A tyrosine on a loop, next to helices bearing both hydrophobic and acidic side chains, was the landmark of this site. The target was an excisionase-family DNA binding domain-containing protein from Pseudonocardiaceae, possibly just one domain of it, and the binder was a 126-residue nanobody (VHH). Every structure was predicted, and every statement about binding rested on computed assessments of those interfaces, with nothing measured.

Target sequence: MTAPSHRTTAPQQDPPSRLYTPAEAADILTVRESWLRRQAGQRRIPCTFLGKHLRFSDADIQQIIAAGSRPTSGRRRTRRR

Starting nanobody: QVQLVESGGGLVQAGDSLRLSCAASGRTFRWHSFGWFRQALGKEREFVAVISWLKNDTYYTDSVKGRFTISRDNAKNTVYLQMNSLKPEDTAVYYCARGGLGSIEELQGEGEYDYWGQGTQVTVSS

Folding the sequences together gives this model.
């Protein structure tokens, strides 16, 4: 979606969220890239596709982190659905 | 690969100020915590300060609280250590290190850091 109604303002709003490659996202999350790709392929984690290229937005990464930090996951289960 | 390059060290007098810089490569800088560690001659490397990935929370070892300030500039991929009121006891090689998503308590341990700079010497004469 292109930016709406920007015709009357000189600068755009803050730039959109950055998109990361699977290698970059794996580095951020301290996981193996192969594991991350598998989770995305199984639709177990949020991700962003540009055509056939797998990417992760800032929002995707934040959601993955938040899912792993649930307060009641002291049962050793982490819900990642 | 991530590279960390420290700069800004040198020889100063007690009471002087010095600012160290740590330039980091890569596109993931803002998602990482960064720590400063130091090693005086003949001693074990010790934690100095950390700036956390989460909300840029900071923590300092007791001997530098109130004198040192850690900060970061995400646009420049650079971490800083502002050192004021320097003492001869601050003489050491200072290392920048990149950490992950750990808590601020975990980030006081060297084991939480995956990349380290080569270090920059700070010498404080009396």
């Amino acid at each position: 979606m292109t930016a709406p109604s920007h015709r009357t303002t000189a600068p755009q709003q803050d730039p959109p969220s950055r998109l990361y490659t699977p290698a970059e996202a794996a580095d951020i999350l301290t996981v193996r890239e192969s594991w991350l790709r598998r989770q995305a392929g199984q639709r177990r984690i949020p991700c962003t596709f540009l055509g056939k290229h797998l990417r992760f937005s800032d929002a995707d990464i934040q959601q993955i982190i938040a899912a792993g930090s649930r307060p009641t996951s002291g049962r050793r289960r982490t819900r990642r659905r | 690969q991530v590279q960390l390059v420290e700069s800004g060290g040198g020889l100063v007098q007690a009471g002087d100020s010095l600012r160290l810089s740590c330039a980091a490569s890569g596109r993931t800088f803002r998602w990482h915590s960064f720590g400063w560690f130091r090693q005086a001659l003949g001693k074990e490397r010790e934690f100095v300060a950390v700036i956390s990935w989460l909300k840029n929370d900071t923590y300092y070892t007791d001997s530098v609280k109130g004198r040192f300030t850690i900060s970061r500039d995400n646009a420049k991929n650079t971490v800083y250590l502002q050192m004021n009121s320097l003492k001869p006891e601050d003489t050491a090689v200072y290392y920048c290190a990149r950490g992950g998503l750990g808590s601020i308590e975990e980030l006081q341990g060297e084991g939480e850091y995956d990349y380290w700079g080569q270090g920059t010497q700070v010498t404080v004469s009396s």

Numbering ran sequentially along each chain, with no antibody scheme applied. At the start, the nanobody's CDR1 made most of the contacts. Its Trp31 lay against target Tyr20, Ile28, Asp58, Ile61, Gln62 and Ile65, and hydrogen-bonded to Tyr20 and Asp58. Binder Arg27, Arg30 and Arg98 formed salt bridges with target Glu24, Asp58 and Asp27, respectively. A script chose the replacements, and each variant was compared with the parent sequence, meaning the best design up to that point.

D114K reversed the charge of Asp114 in CDR3, which sat near the similarly negative target Asp27. Modelled binding was examined, and the result was parity with the parent sequence. Lys114 found no lasting contact with the target. Removing a repulsion might have been expected to help, but this one was probably weak, and no salt bridge took its place.

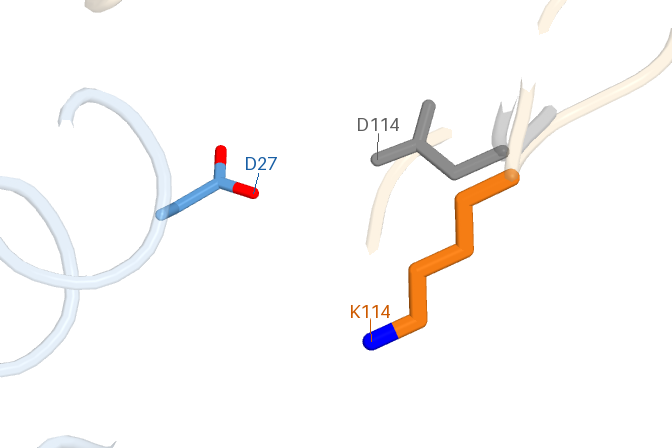
D114K is shown near target Asp27, with the old side chain gray, the new one orange and target residues blue. Only one of the repeated predictions is pictured each time, with dashes for its possible hydrogen bonds; the text follows the consensus of the predictions, so the two can differ.

W53F+D114Y combined a smaller aromatic ring at CDR2 Trp53, which rested on target Ile65, with a neutral replacement for the aspartate near target Asp27. Set against the target, the variant showed no real change in predicted affinity. Phe53 still reached Ile65 and Tyr114 leaned on target Thr30, while binder Trp31 lost its hydrogen bond to Asp58. The effects may have been small or may have cancelled, and the parent stayed.

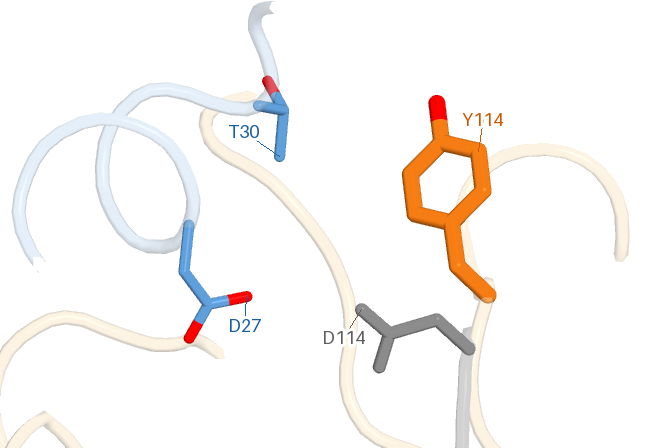
D114Y is shown with target Asp27 and Thr30.

H32R replaced the CDR1 histidine that lay against target Asp27. This variant was expected to bind more weakly than the parent sequence. No reliable pose emerged, so its contacts could not be read. Arginine complements aspartate in charge, but it may have been too long for a spot where binder Arg98 already paired with Asp27.

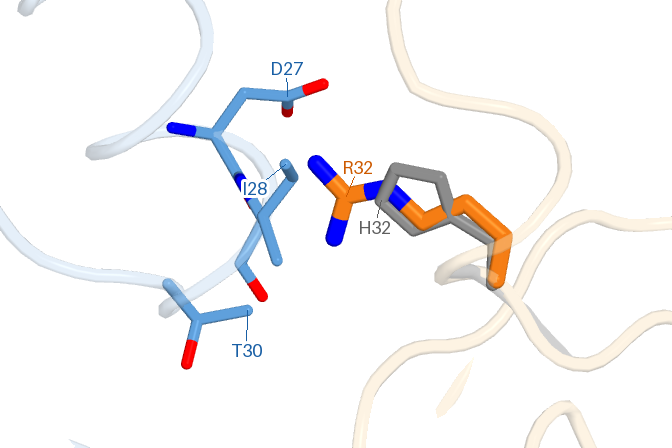
H32R is laid onto the earlier design's pose, with target Asp27, Ile28 and Thr30.

T28L changed Thr28 of CDR1, which nestled among target Tyr20, Glu24 and Ile28. The model put this binder down as likely to be far looser than the parent sequence, and could not place it with confidence. Leucine is larger than threonine and lacks both its hydroxyl and its branch close to the backbone. The inference was that this partly polar niche called for a particular fit that extra hydrophobic bulk could not supply.

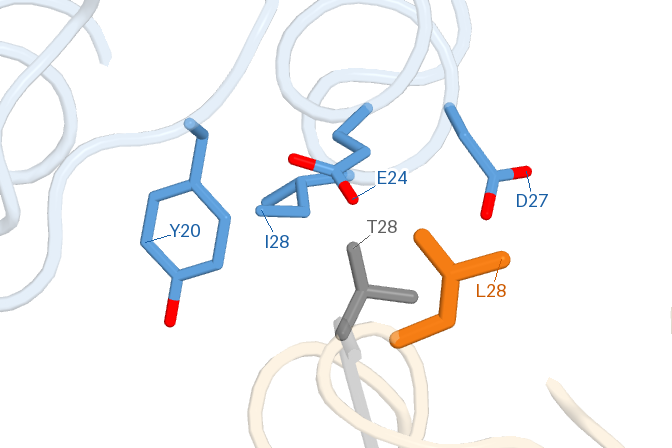
T28L is laid onto the earlier design's pose, with target Tyr20, Glu24, Asp27 and Ile28.

D114E lengthened the binder's acidic side chain near target Asp27 by one carbon. Binding held about steady, per the model. The pose shifted, and Glu114 had no consistent partner on the target. With either charge giving a similar result, position 114 looked peripheral, and the starting design remained the parent.

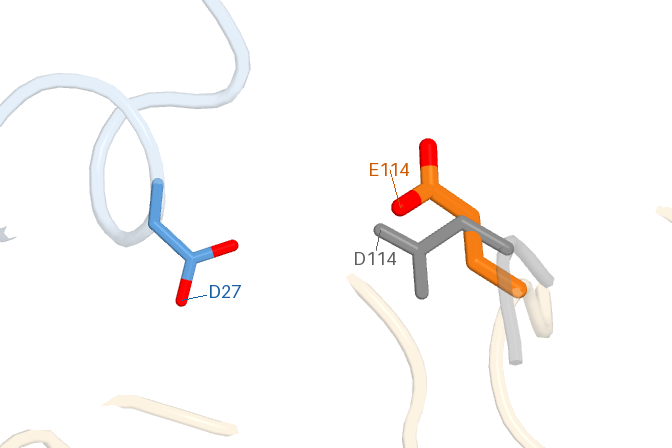
D114E is shown beside target Asp27.

L101F put an aromatic ring in place of CDR3 Leu101, which touched target Leu29 and Ile65. In the prediction, this seemed to diminish affinity. The complex had no dependable pose. Phenylalanine preserved the hydrophobic character, so shape was the likelier problem, a flat, rigid ring being harder to fit against these two aliphatic side chains.

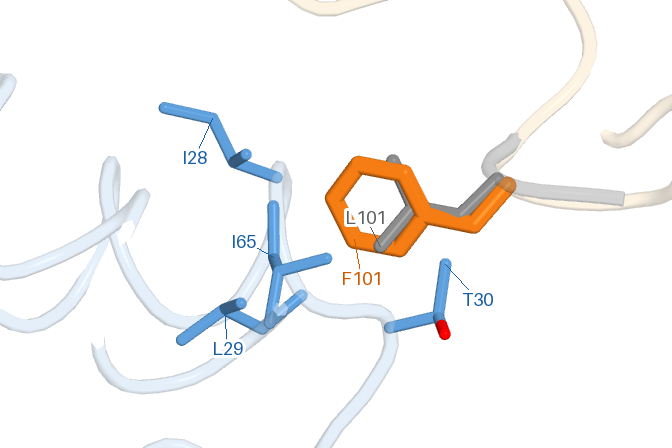
L101F is laid onto the earlier design's pose, with target Ile28, Leu29, Thr30 and Ile65.

L101Y gave the same leucine, the binder's contact with target Leu29 and Ile65, a ring tipped with a hydroxyl. Computed binding came out as a loss relative to the parent sequence, again without a trustworthy pose. The polar group offered no rescue, which supported the idea that the ring itself fitted poorly. Leu101 stayed.

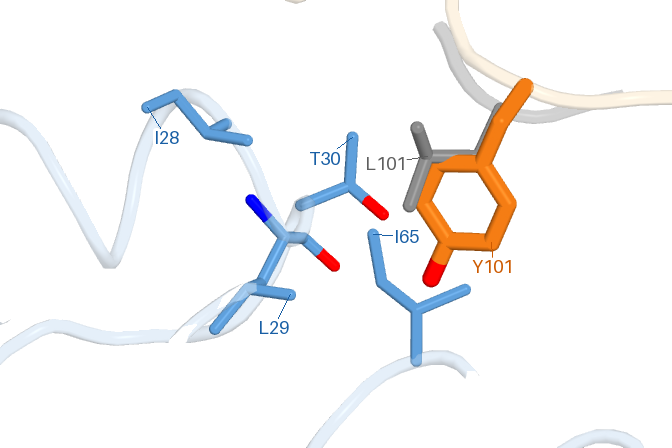
L101Y is laid onto the earlier design's pose, with target Ile28, Leu29, Thr30 and Ile65.

W53G removed the whole side chain of CDR2 Trp53, which had rested on target Ile65. Assessed against the target, the variant showed a gain in predicted affinity and became the parent sequence. Gly53 made no persistent contact, and binder Trp31 lost its hydrogen bond to target Asp58, so the contacts did not explain the gain. Possibly glycine relieved crowding or freed the loop in a way that the still bulky phenylalanine had not.

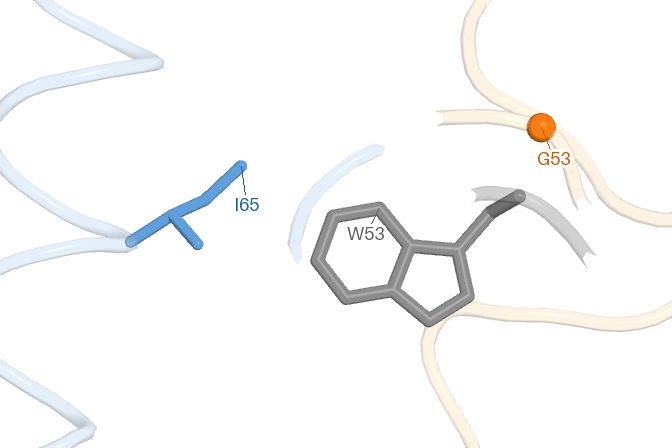
W53G is shown with target Ile65.

G111S+D114H altered two CDR3 residues in the new parent: Gly111, which had no regular target contact, and Asp114, still close to target Asp27. The variant was predicted to bind on par with the parent sequence and was not kept. Neither new side chain engaged the target, and binder Leu101 lost touch with Ile65. Once more, removing the negative charge at 114 came with no evident benefit.

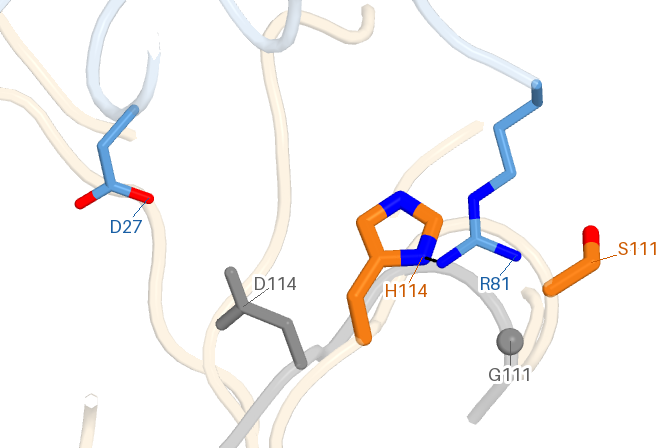
G111S+D114H is shown with target Asp27 and Arg81.

R27H+T28A changed two neighbours in CDR1. Arg27 had formed a salt bridge with target Glu24 and a hydrogen bond to the backbone of Leu19, while Thr28 sat among Tyr20, Glu24 and Ile28. The computed verdict was a binder likely far looser than the parent sequence, with no convincing pose. Histidine is shorter than arginine and mostly uncharged, and alanine fills less space than threonine. Either could have undone this end of the interface, and the blame could not be divided.

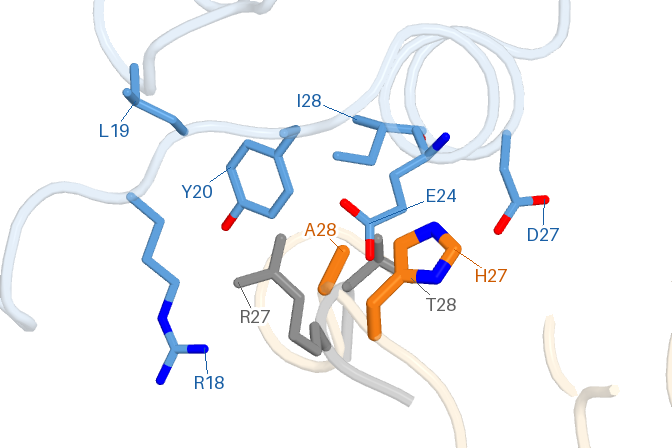
R27H+T28A is laid onto the earlier design's pose, with target Arg18, Leu19, Tyr20, Glu24, Asp27 and Ile28.

G100N added a side chain to CDR3 Gly100, which only grazed target Thr30. Modelled binding stayed roughly level. Asn100 settled against Thr30, and binder Asp114 was no longer close to target Asp27. Both changes looked favorable, but they apparently counted for little at the rim of the site, and the parent was unchanged.

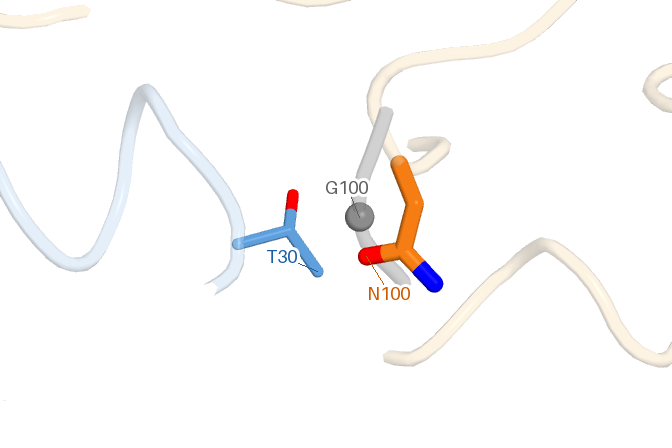
G100N is shown with target Thr30.

S52T added a methyl group to CDR2 Ser52, a residue with no stable target contact. The replacement seemed to leave predicted affinity intact. The pose moved, but Thr52 also stayed clear of the target, which probably explained the lack of effect. Ser52 was retained.

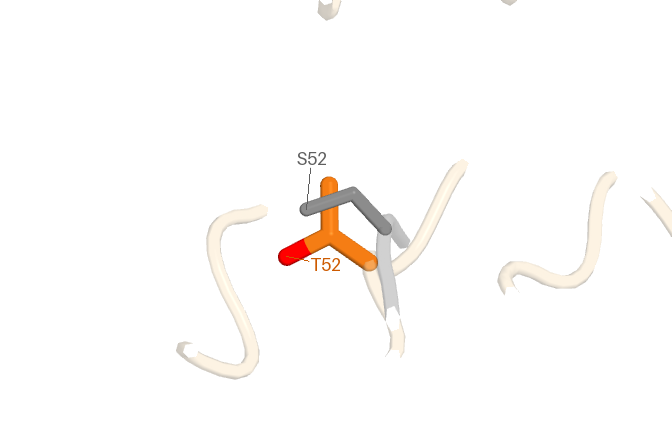
S52T is shown with no target residue near enough to draw.

G111S was next made alone, at the CDR3 glycine that had no regular hold on the target. The computed result was parity with the parent sequence. Ser111 gained no partner, suggesting that this part of the loop tolerated a small side chain but had no use for it. The parent still differed from the start only by W53G.

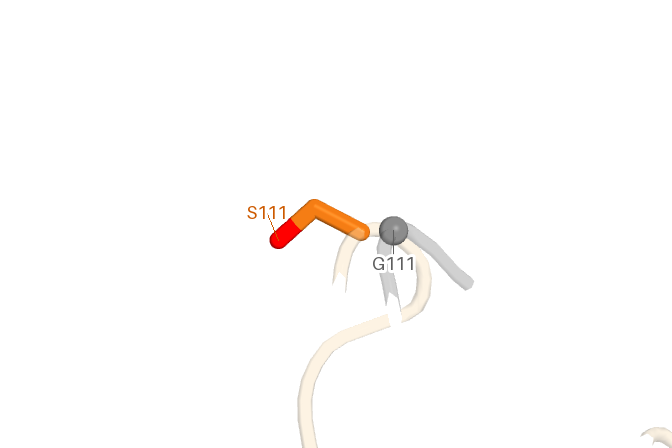
G111S is shown with no target residue within drawing range.

T28H+L54I replaced CDR1 Thr28, in its niche among target Tyr20, Glu24 and Ile28, and CDR2 Leu54, which just brushed target Ile65. The variant showed a large loss in predicted affinity, and its pose was too uncertain to interpret. L54I was never tested alone, so it could not be cleared. Suspicion nevertheless fell on position 28, since every variant that altered the threonine, whether to a larger or a smaller residue, had fared far worse.

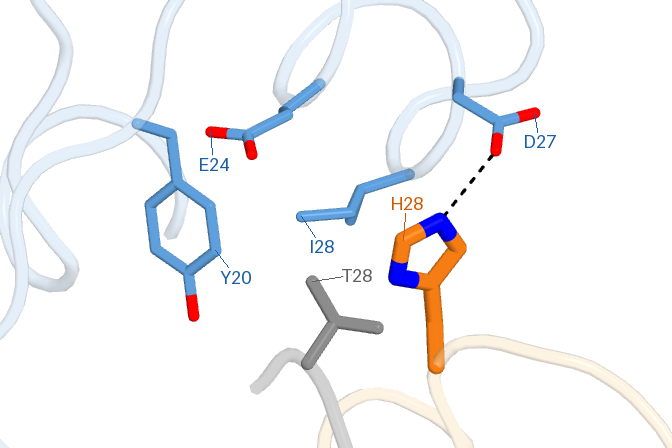
T28H is laid onto the earlier design's pose, with target Tyr20, Glu24, Asp27 and Ile28.

R30K exchanged one positive side chain for another at CDR1 Arg30, the salt-bridge partner of target Asp58. This variant was expected to bind more strongly than the parent sequence, and it was carried forward together with W53G. Lys30 kept the same salt bridge, so the contacts alone gave no reason for the improvement. Lysine's more compact charged tip may have sat more easily beside Asp58.

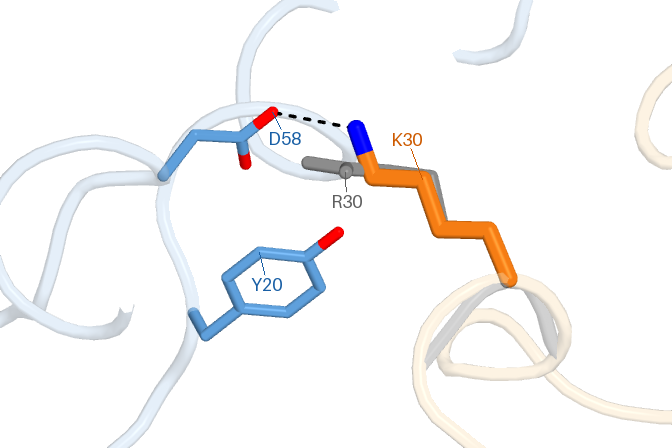
R30K is shown with target Tyr20 and Asp58, the old binder laid onto the new pose.

L101R+E106R placed two arginines in CDR3, one at Leu101, which touched target Leu29 and Ile65, and one at Glu106, which had no lasting target contact. The model marked the binder as likely tighter than the parent sequence, and both replacements were kept. Arg101 lay against Ile65 but no longer against Leu29, Arg106 stayed off the target, and binder Thr28 gained a hydrogen bond to target Asp27. Arginine's flexible stem could plausibly pack where the rigid rings had not, and the added positive charge may have suited an acidic site. Neither replacement could be credited alone.

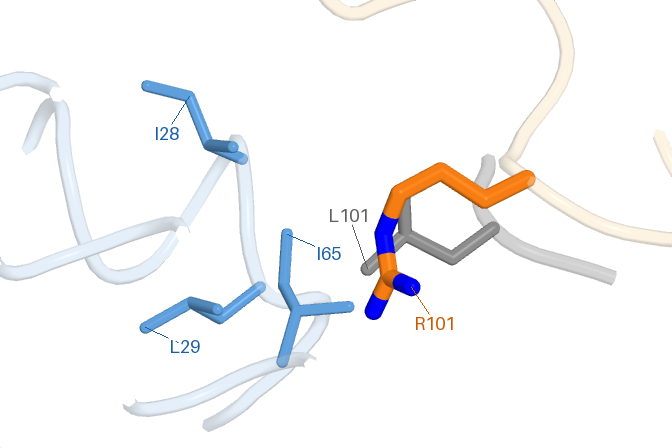
L101R is shown with target Ile28, Leu29 and Ile65.

R101E reversed the charge of the new CDR3 arginine that rested on target Ile65. Binding dropped, per the model, and Arg101 was retained. The pose shifted and Glu101 held no steady contact. Glutamate offers less nonpolar surface than leucine or arginine, and its charge may have been unwelcome near the site's acids. This suggested that position 101 mattered, without settling what Arg106 contributed.

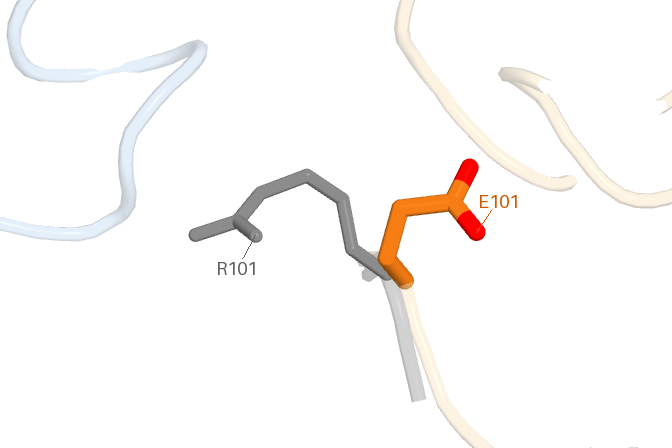
R101E is shown with the old binder laid onto the new pose and no target residue near enough to draw.

The best design overall carried R30K+W53G+L101R+E106R. It was predicted to bind far better than the starting nanobody, although confidence in its modelled interface was only moderate.

Final nanobody: QVQLVESGGGLVQAGDSLRLSCAASGRTFKWHSFGWFRQALGKEREFVAVISGLKNDTYYTDSVKGRFTISRDNAKNTVYLQMNSLKPEDTAVYYCARGGRGSIERLQGEGEYDYWGQGTQVTVSS

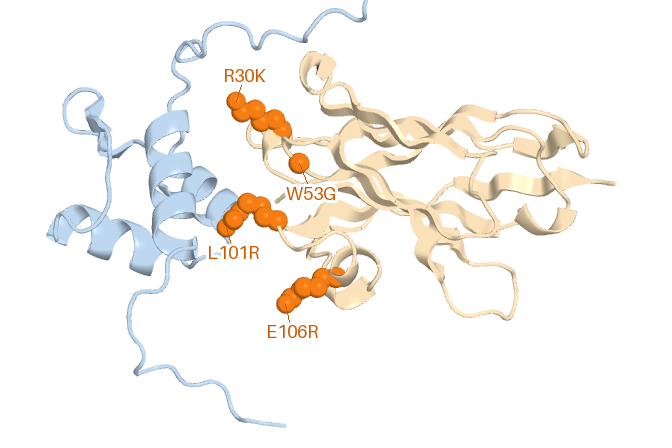
The whole final complex is shown with the target pale blue, the binder pale orange and the side chains that differ from the start as orange spheres.

Taken together, the predictions favored a binder anchored by CDR1. Trp31 was never varied, but its large ring covered target Tyr20, Ile28, Ile61 and Ile65 and hydrogen-bonded to Tyr20. Binder position 28 appeared to need threonine, small and polar, fitted among target Tyr20, Glu24 and Ile28 and finally bonded to Asp27. Positive side chains met the three target acids: Arg27 at Glu24, Arg98 at Asp27, and Lys30, preferred over arginine, at Asp58. Near target Ile65, the models favored leucine or arginine at binder position 101, the latter adopted alongside Arg106, and glycine at 53.

The changes to avoid, by the same predictions, were replacing binder Thr28, alone or with Arg27, putting arginine in place of His32, and installing an aromatic ring or glutamate at 101. Replacements at binder positions 52, 100, 111 and 114 made little computed difference, even when they added a contact or removed an apparent clash of charges.